Interviewer: How does a nanobody grip a beta-sheet face where greasy and aromatic side chains lie among polar and charged ones? The target is the bacterial CRISPR-associated endoribonuclease Cas2.

Target sequence: MTTYVLYDIPNDAIRTRVAEVCKDYGLQRVQFSAFLGTLTRNKREELYLRIGDVLGDASGKILIQPVCDKDLRTCLTIDNPLDEDDPSDDRTVDAAGH

Starting nanobody: QVQLVESGGGLVQPGGSLRLSCAASGRGAPLSNFLFLAWFRQAPGQGLEAVATILVVFGSTYYADSVKGRFTISRDNSKNTLYLQMNSLRAEDTAVYYCAAWDKVSGSYAYWGQGTLVTVSS

Here is the predicted structure of the unmutated complex.
């Protein structure tokens, strides 16, 4: 399944290490702090654990966004009430259910 | 479909400032729906250059070295508008400026405005 890996990691060394892990999984860089490729569900979950270990306690944000053709138009969000932004589907991204 | 329209270009003296706007409209056009929003520019006889980019989900910003410290990309979700604040303008900043939005399906900048001309001259 097509998968984006998006991150914002202030520490240069850790950010570089996360990028190398993404490349090890066959993902290609498409923008600053963004990788894209095809991953199975198991590889996506493995990647999640591995980059979580690399980040450790350091500051940073990481999103693994699988993309399904049927769902792309809505990009659904589980909406807990938000203060400023319209609802986004950051927590409901689950390629396994698709 | 998604429509992007730039405005705010014009003639300005070196050292001056301009603010460009990019209004998004149409089906699927809330700026929060895109992974990246960016400003590109093309000077006469040159290729396209990415000037400033937002990774929307985190709000992270990225700039070309030639504009760091002088240009600021931002957005206002309530107005569905992307901005480029350009300060300390130089003659080499003369270009047509385009806003663009990343389409998740194609994996590229698929939505572009028609451009707004910025001329920096005495």
């Amino acid at each position: 399944m097509t998968t984006y890996v998006l991150y914002d990691i202030p520490n240069d060394a850790i950010r570089t290490r996360v990028a190398e892990v993404c490349k090890d999984y066959g993902l290609q860089r498409v923008q600053f702090s963004a990788f894209l490729g095809t991953l199975t569900r198991n590889k996506r979950e493995e990647l999640y654990l591995r980059i979580g270990d690399v980040l450790g306690d350091a500051s940073g944000k990481i999103l693994i966004q699988p993309v399904c053709d049927k769902d792309l138009r809505t990009c659904l969000t589980i909406d807990n009430p938000l203060d400023e932004d319209d609802p986004s589907d950051d927590r409901t991204v689950d390629a396994a259910g698709h | 479909q998604v429509q992007l329209v730039e405005s705010g270009g014009g003639l300005v003296q070196p050292g001056g400032s301009l603010r460009l706007s990019c209004a998004a409209s149409g089906r699927g056009a809330p700026l929060s729906n895109f992974l990246f929003l960016a400003w590109f520019r093309q000077a006469p006889g040159q290729g396209l250059e990415a000037v400033a980019t937002i990774l929307v989900v985190f709000g992270s910003t990225y700039y070309a070295d030639s504009v760091k410290g002088r240009f600021t990309i931002s957005r206002d979700n309530s107005k569905n508008t992307l901005y480029l604040q350009m300060n300390s303008l130089r003659a080499e900043d003369t270009a047509v400026y385009y806003c663009a939005a990343w389409d998740k399906v194609s994996g590229s900048y698929a939505y572009w405005g028609q451009g707004t001309l910025v001329t920096v001259s005495s």

Designer: It has to cover the nonpolar surface while leaving polar groups with hydrogen-bond partners or water. Every structure and outcome here is computed, with nothing measured in a lab. Numbering runs sequentially along each chain, not by an antibody scheme. All substitutions are in the binder, and each candidate is built on and compared with the incumbent, the best design so far.

Interviewer: We begin with asparagine 33 to serine in CDR1 and lysine 104 to tryptophan in CDR3. Asn33 has no lasting contact, while Lys104 lies against target Tyr4 and shares a backbone hydrogen bond with it. What happens?

Designer: The pair is favored by the calculation and becomes the incumbent. Trp104 keeps those contacts and adds target Leu6 and Gln65, while Ser33 grazes target Arg73. The binder shifts, bringing its Leu35 against target Leu6. The broad indole probably covers this patch better than lysine, though either substitution could contribute.

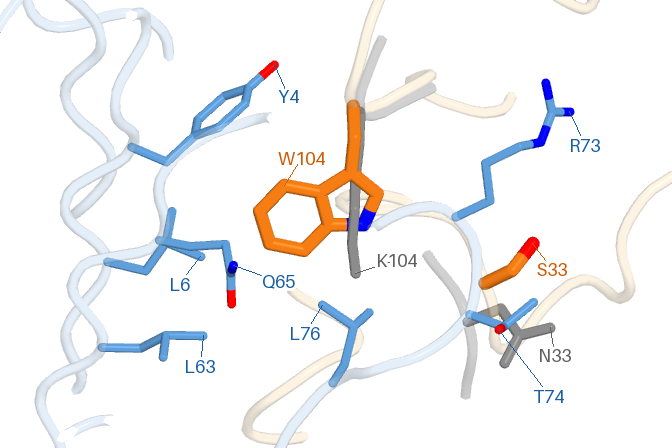
Lysine 104 to tryptophan and asparagine 33 to serine, old side chains gray and new orange, with target Tyr4, Leu6, Gln65 and Arg73 in blue. Here and below, any dashes link polar atoms that lie close in one sampled model; a bond that most other predictions lack is treated as absent in the text.

Interviewer: What about tryptophan 102 to glutamate with tryptophan 104 to arginine? Trp102, also in CDR3, hydrogen-bonds to target Tyr4 and rests on Val30 and Gln31; Trp104 covers target Tyr4, Leu6 and Gln65.

Designer: That is predicted to weaken binding greatly, and no reliable arrangement of the complex emerges. Trading two large rings for charges plausibly sacrifices nonpolar packing.

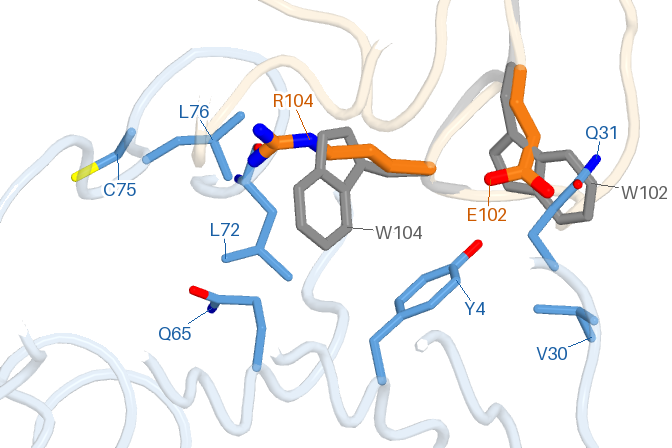
Tryptophan 102 to glutamate and tryptophan 104 to arginine, overlaid on the earlier pose near target Tyr4, Val30, Gln31 and Gln65.

Interviewer: Next is leucine 31 to isoleucine, at a CDR1 position without steady contact, plus tryptophan 104 to leucine over that same patch.

Designer: The calculation disfavors it. The pose moves, and Ile31 still finds no partner. Leu104 retains the backbone bond and touches target Tyr4 and Val67, but loses Leu6 and Gln65, suggesting that hydrophobicity cannot replace the indole's reach.

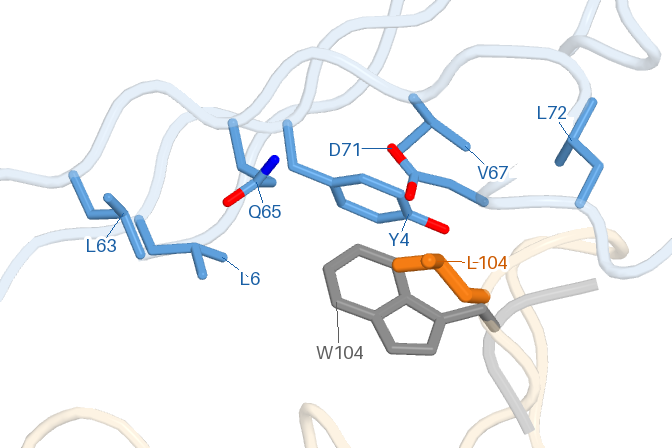
Tryptophan 104 to leucine, with target Tyr4, Leu6, Gln65 and Val67.

Interviewer: And tryptophan 102 to phenylalanine with tyrosine 109 to arginine? Trp102 bonds to target Tyr4, and Tyr109 in CDR3 both touches and hydrogen-bonds to target Gln31.

Designer: This candidate is strongly disfavored by the calculation and cannot be placed with confidence. Phenylalanine lacks the indole's hydrogen-bond donor and arginine lacks tyrosine's ring; either loss might matter.

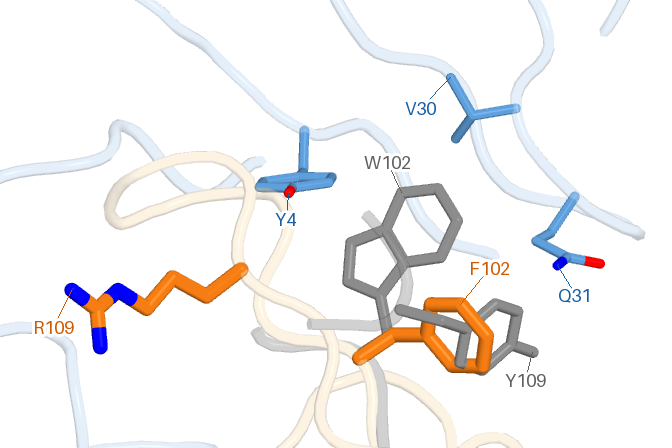
Tryptophan 102 to phenylalanine and tyrosine 109 to arginine, laid onto the earlier pose beside target Tyr4, Val30 and Gln31.

Interviewer: Take leucine 35 to isoleucine with phenylalanine 58 to glutamine. Leu35 in CDR1 meets target Tyr4 and Leu6, while Phe58 in CDR2 nestles among target Leu6, Tyr7, Asp8, Lys61 and Ile62.

Designer: Binding is predicted to weaken sharply, with no dependable pose. Flexible, polar glutamine seems a poor replacement for a ring spanning two strands, although isoleucine's share is unknown.

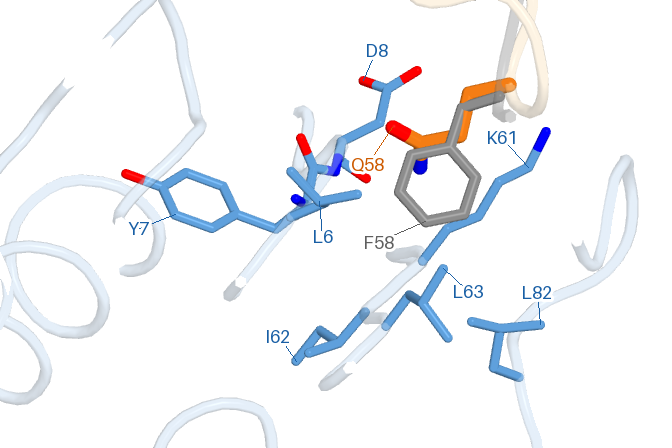
Phenylalanine 58 to glutamine, superimposed on the earlier pose with target Leu6, Tyr7, Asp8, Lys61 and Ile62.

Interviewer: How do tryptophan 104 to proline and valine 105 to serine fare? These CDR3 neighbors touch the target's Tyr4 patch and Asp69, respectively.

Designer: They are disfavored by the calculation. In a shifted pose, Pro104 keeps only the backbone bond to target Tyr4, and Ser105 just brushes target Leu72. Lost side-chain packing is the likely cost.

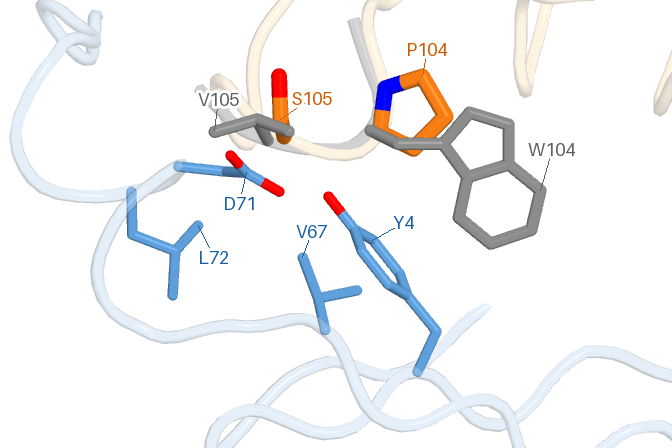
Tryptophan 104 to proline and valine 105 to serine near target Tyr4 and Leu72, with the old binder laid onto the new pose.

Interviewer: Now leucine 35 to tyrosine, beside target Tyr4 and Leu6, with tyrosine 62 to leucine, where CDR2 leans on target Phe32.

Designer: The calculation heavily disfavors them and leaves the binder's position uncertain. Tyrosine may crowd position 35, and leucine gives up a contact between aromatic rings.

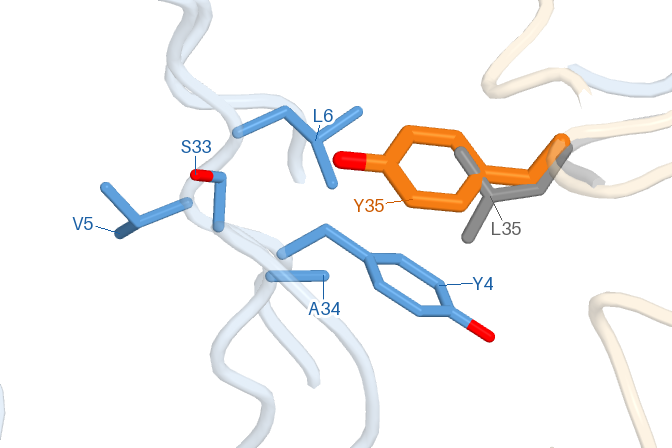
Leucine 35 to tyrosine, set on the earlier pose near target Tyr4, Leu6 and Ala34.

Interviewer: What of serine 33 to tryptophan with phenylalanine 58 to leucine? The serine skims target Arg73, and the phenylalanine bridges the target strands carrying Leu6 and Ile62.

Designer: Much weaker binding is predicted, without a trustworthy pose. Leucine may be too small to bridge those strands, or the new tryptophan may get in the way.

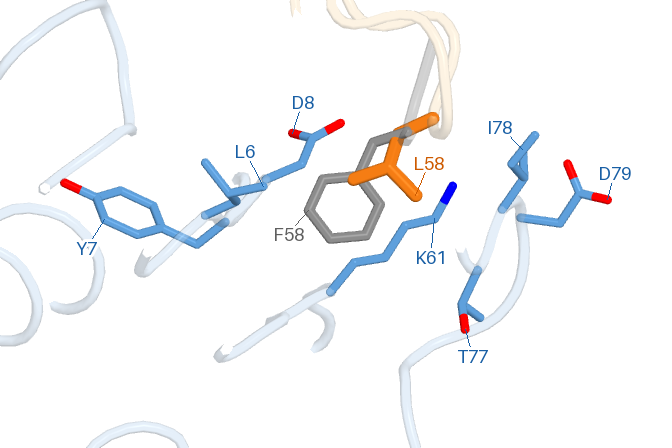
Phenylalanine 58 to leucine, overlaid on the earlier pose with target Leu6, Tyr7, Asp8 and Lys61.

Interviewer: Leucine 31 to isoleucine returns at its noncontacting position, now with tryptophan 104 to valine over target Tyr4, Leu6 and Gln65.

Designer: This is predicted to weaken binding. Ile31 remains unengaged, and Val104 keeps the backbone bond but packs only against target Tyr4. Binder Trp102 gains packing on that tyrosine, apparently too little to compensate.

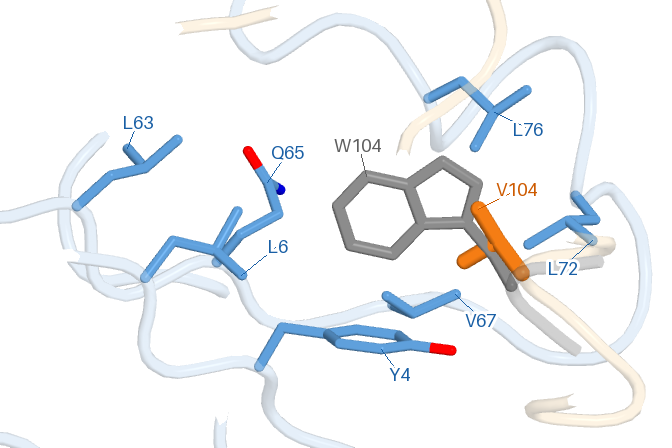
Tryptophan 104 to valine, with target Tyr4, Leu6 and Gln65.

Interviewer: Then serine 60 to proline and tyrosine 111 to glycine? Ser60 in CDR2 hydrogen-bonds to target Asp8; Tyr111 in CDR3 has no consistent contact.

Designer: Together they are strongly disfavored by the calculation, and no clear pose results. Proline removes the hydroxyl and constrains the backbone, while glycine could loosen CDR3.

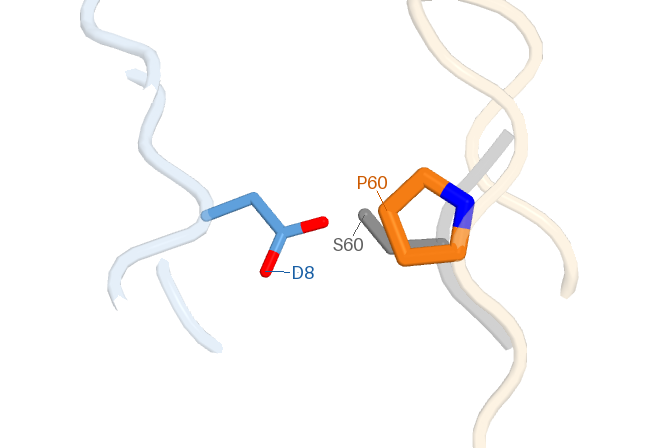
Serine 60 to proline, placed on the earlier pose beside target Asp8.

Interviewer: Consider phenylalanine 36 to valine with valine 56 to isoleucine. Phe36 in CDR1 sits against target Gln31 and Ala34, and Val56 in CDR2 has no regular target partner.

Designer: They are predicted to weaken binding severely, leaving the placement unresolved. Removing the ring may open a gap, though added bulk at 56 could also disturb CDR2.

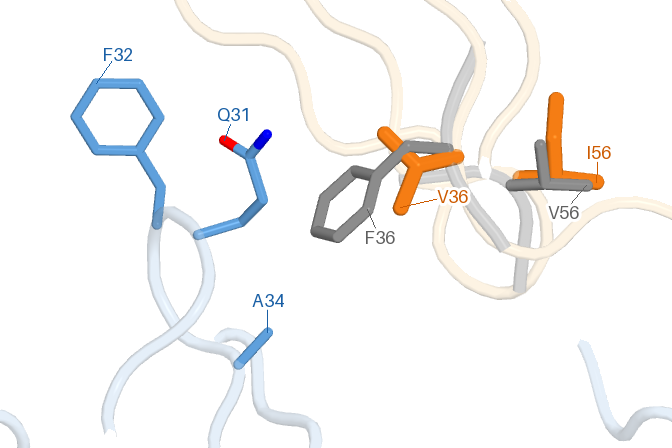
Phenylalanine 36 to valine and valine 56 to isoleucine, laid onto the earlier pose near target Gln31, Phe32 and Ala34.

Interviewer: What follows from tryptophan 102 to leucine with valine 105 to isoleucine? Trp102 engages target Tyr4, Val30 and Gln31, and Val105 touches target Asp69.

Designer: The calculation disfavors this candidate. The binder repositions, with Ile105 on target Leu72 and Leu102 touching only target Gln31. Losing the indole's hydrogen bond and some of its packing probably contributes.

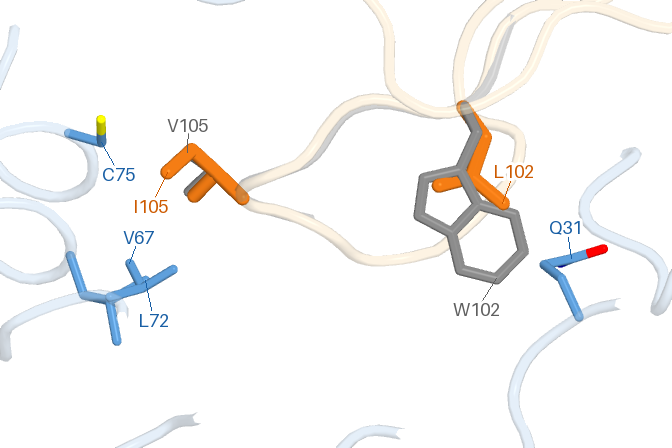
Tryptophan 102 to leucine and valine 105 to isoleucine near target Gln31 and Leu72, with the old binder overlaid on the new pose.

Interviewer: And valine 57 to leucine, where CDR2 meets target Leu63, with tyrosine 109 to threonine, at the contact with target Gln31?

Designer: A large loss of binding is predicted, and there is no convincing pose. Threonine has a hydroxyl but probably cannot reach as far as tyrosine, and leucine may fit poorly at 57.

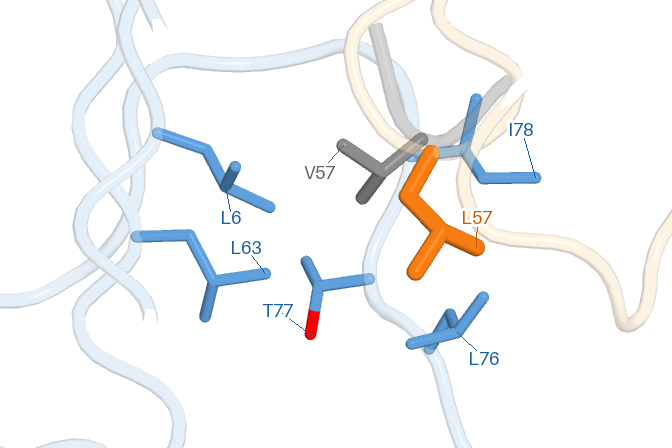
Valine 57 to leucine, superimposed on the earlier pose near target Leu6 and Leu63.

Interviewer: Next, leucine 55 to methionine with tryptophan 104 to serine. Leu55 in CDR2 touches target Leu6, which Trp104 covers along with target Tyr4 and Gln65.

Designer: Predicted binding is about unchanged, so the incumbent stays. Met55 touches target Leu6 and Ser33, while Ser104 keeps only the backbone bond and packing with target Tyr4. As the pose shifts, binder Phe36 replaces binder Leu35 against target Leu6. A gain and a loss may be cancelling.

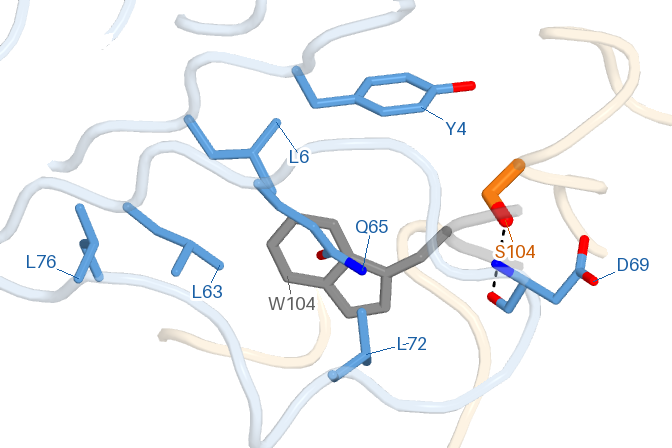
Tryptophan 104 to serine, with target Tyr4, Leu6 and Gln65.

Interviewer: How about phenylalanine 58 to glutamine with tryptophan 102 to threonine? The first ring spans the target's Leu6 and Ile62 strands; the second meets target Tyr4, Val30 and Gln31.

Designer: The calculation disfavors that by a wide margin, offering no credible pose. Stripping a ring from both CDR2 and CDR3 presumably removes too much packing.

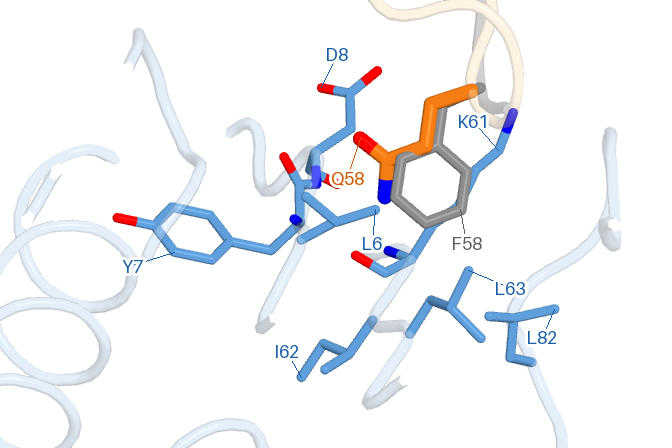
Phenylalanine 58 to glutamine, set on the earlier pose among target Leu6, Tyr7, Asp8 and Ile62.

Interviewer: Then serine 33 to threonine, at the light contact with target Arg73, and leucine 35 to asparagine, against target Tyr4 and Leu6?

Designer: These are predicted to weaken binding greatly, and the complex is poorly defined. Burying a polar amide against nonpolar side chains is a plausible cause, though threonine is not ruled out.

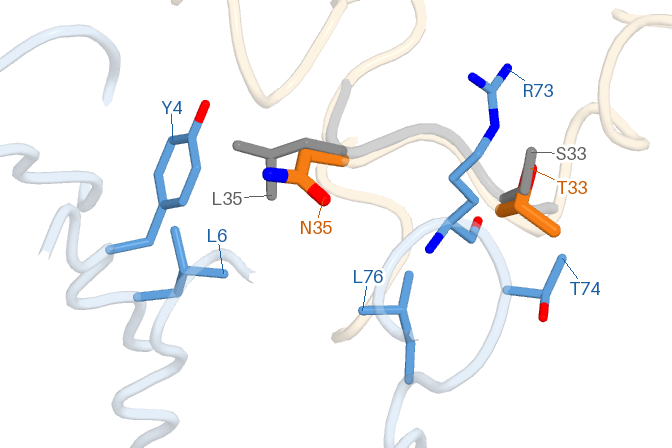
Serine 33 to threonine and leucine 35 to asparagine, overlaid on the earlier pose near target Tyr4, Leu6 and Arg73.

Interviewer: What does leucine 55 to methionine do alone, at its contact with target Leu6?

Designer: It is predicted to strengthen binding and joins the incumbent. Met55 holds target Leu6 and adds target Ser33, probably through its longer, flexible chain. Here the credit belongs to one substitution, which suggests that serine at 104 offsets this gain in the earlier pairing.

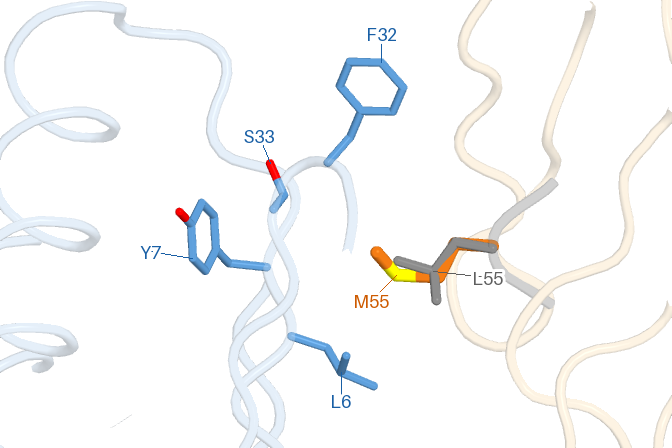
Leucine 55 to methionine, with target Leu6, Tyr7, Phe32 and Ser33.

Interviewer: On that background comes leucine 35 to valine with alanine 110 to serine. Leu35 contacts target Tyr4 and Leu6; Ala110 in CDR3 has no stable contact.

Designer: The pair is favored by the calculation and is carried forward. Val35 touches the same target residues and Ser110 gains no partner, so the contacts do not explain the improvement.

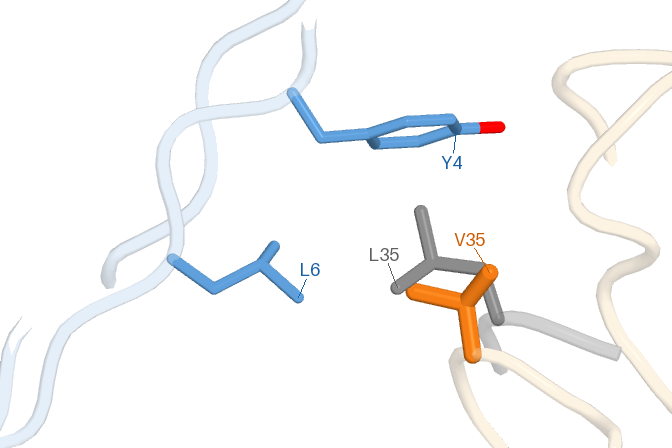
Leucine 35 to valine, with target Tyr4 and Leu6.

Interviewer: Which design comes out best overall?

Designer: That one, combining asparagine 33 to serine, leucine 35 to valine, leucine 55 to methionine, lysine 104 to tryptophan and alanine 110 to serine. The calculation strongly favors it over the start, with moderate confidence in the modelled interface.

Its sequence: QVQLVESGGGLVQPGGSLRLSCAASGRGAPLSSFVFLAWFRQAPGQGLEAVATIMVVFGSTYYADSVKGRFTISRDNSKNTLYLQMNSLRAEDTAVYYCAAWDWVSGSYSYWGQGTLVTVSS

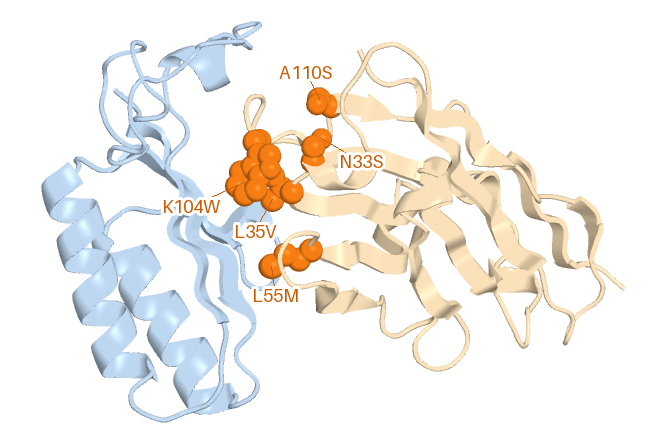
The whole final complex, target pale blue and binder pale orange, with side chains that differ from the start as orange spheres.

Interviewer: So what does this target want from a binder?

Designer: The predictions favor broad aromatic cover of its sheet: binder Trp104 over target Tyr4, Leu6 and Gln65, binder Trp102 bonded to target Tyr4 and resting on Val30 and Gln31, and binder Phe58 across the target's Leu6 and Ile62 strands. Around target Leu6, they favor methionine at binder position 55 and a compact aliphatic residue at 35, where valine is favored together with serine at 110.

The favored designs also keep binder Phe36 and Tyr109 at target Gln31, Tyr62 on target Phe32, Val57 on target Leu63 and Ser60 bonded to target Asp8, although none of these is varied alone. With the same caution about paired substitutions, the predictions argue against shrinking the interface rings or replacing them with charges, putting tyrosine or asparagine at 35, and putting proline at 60.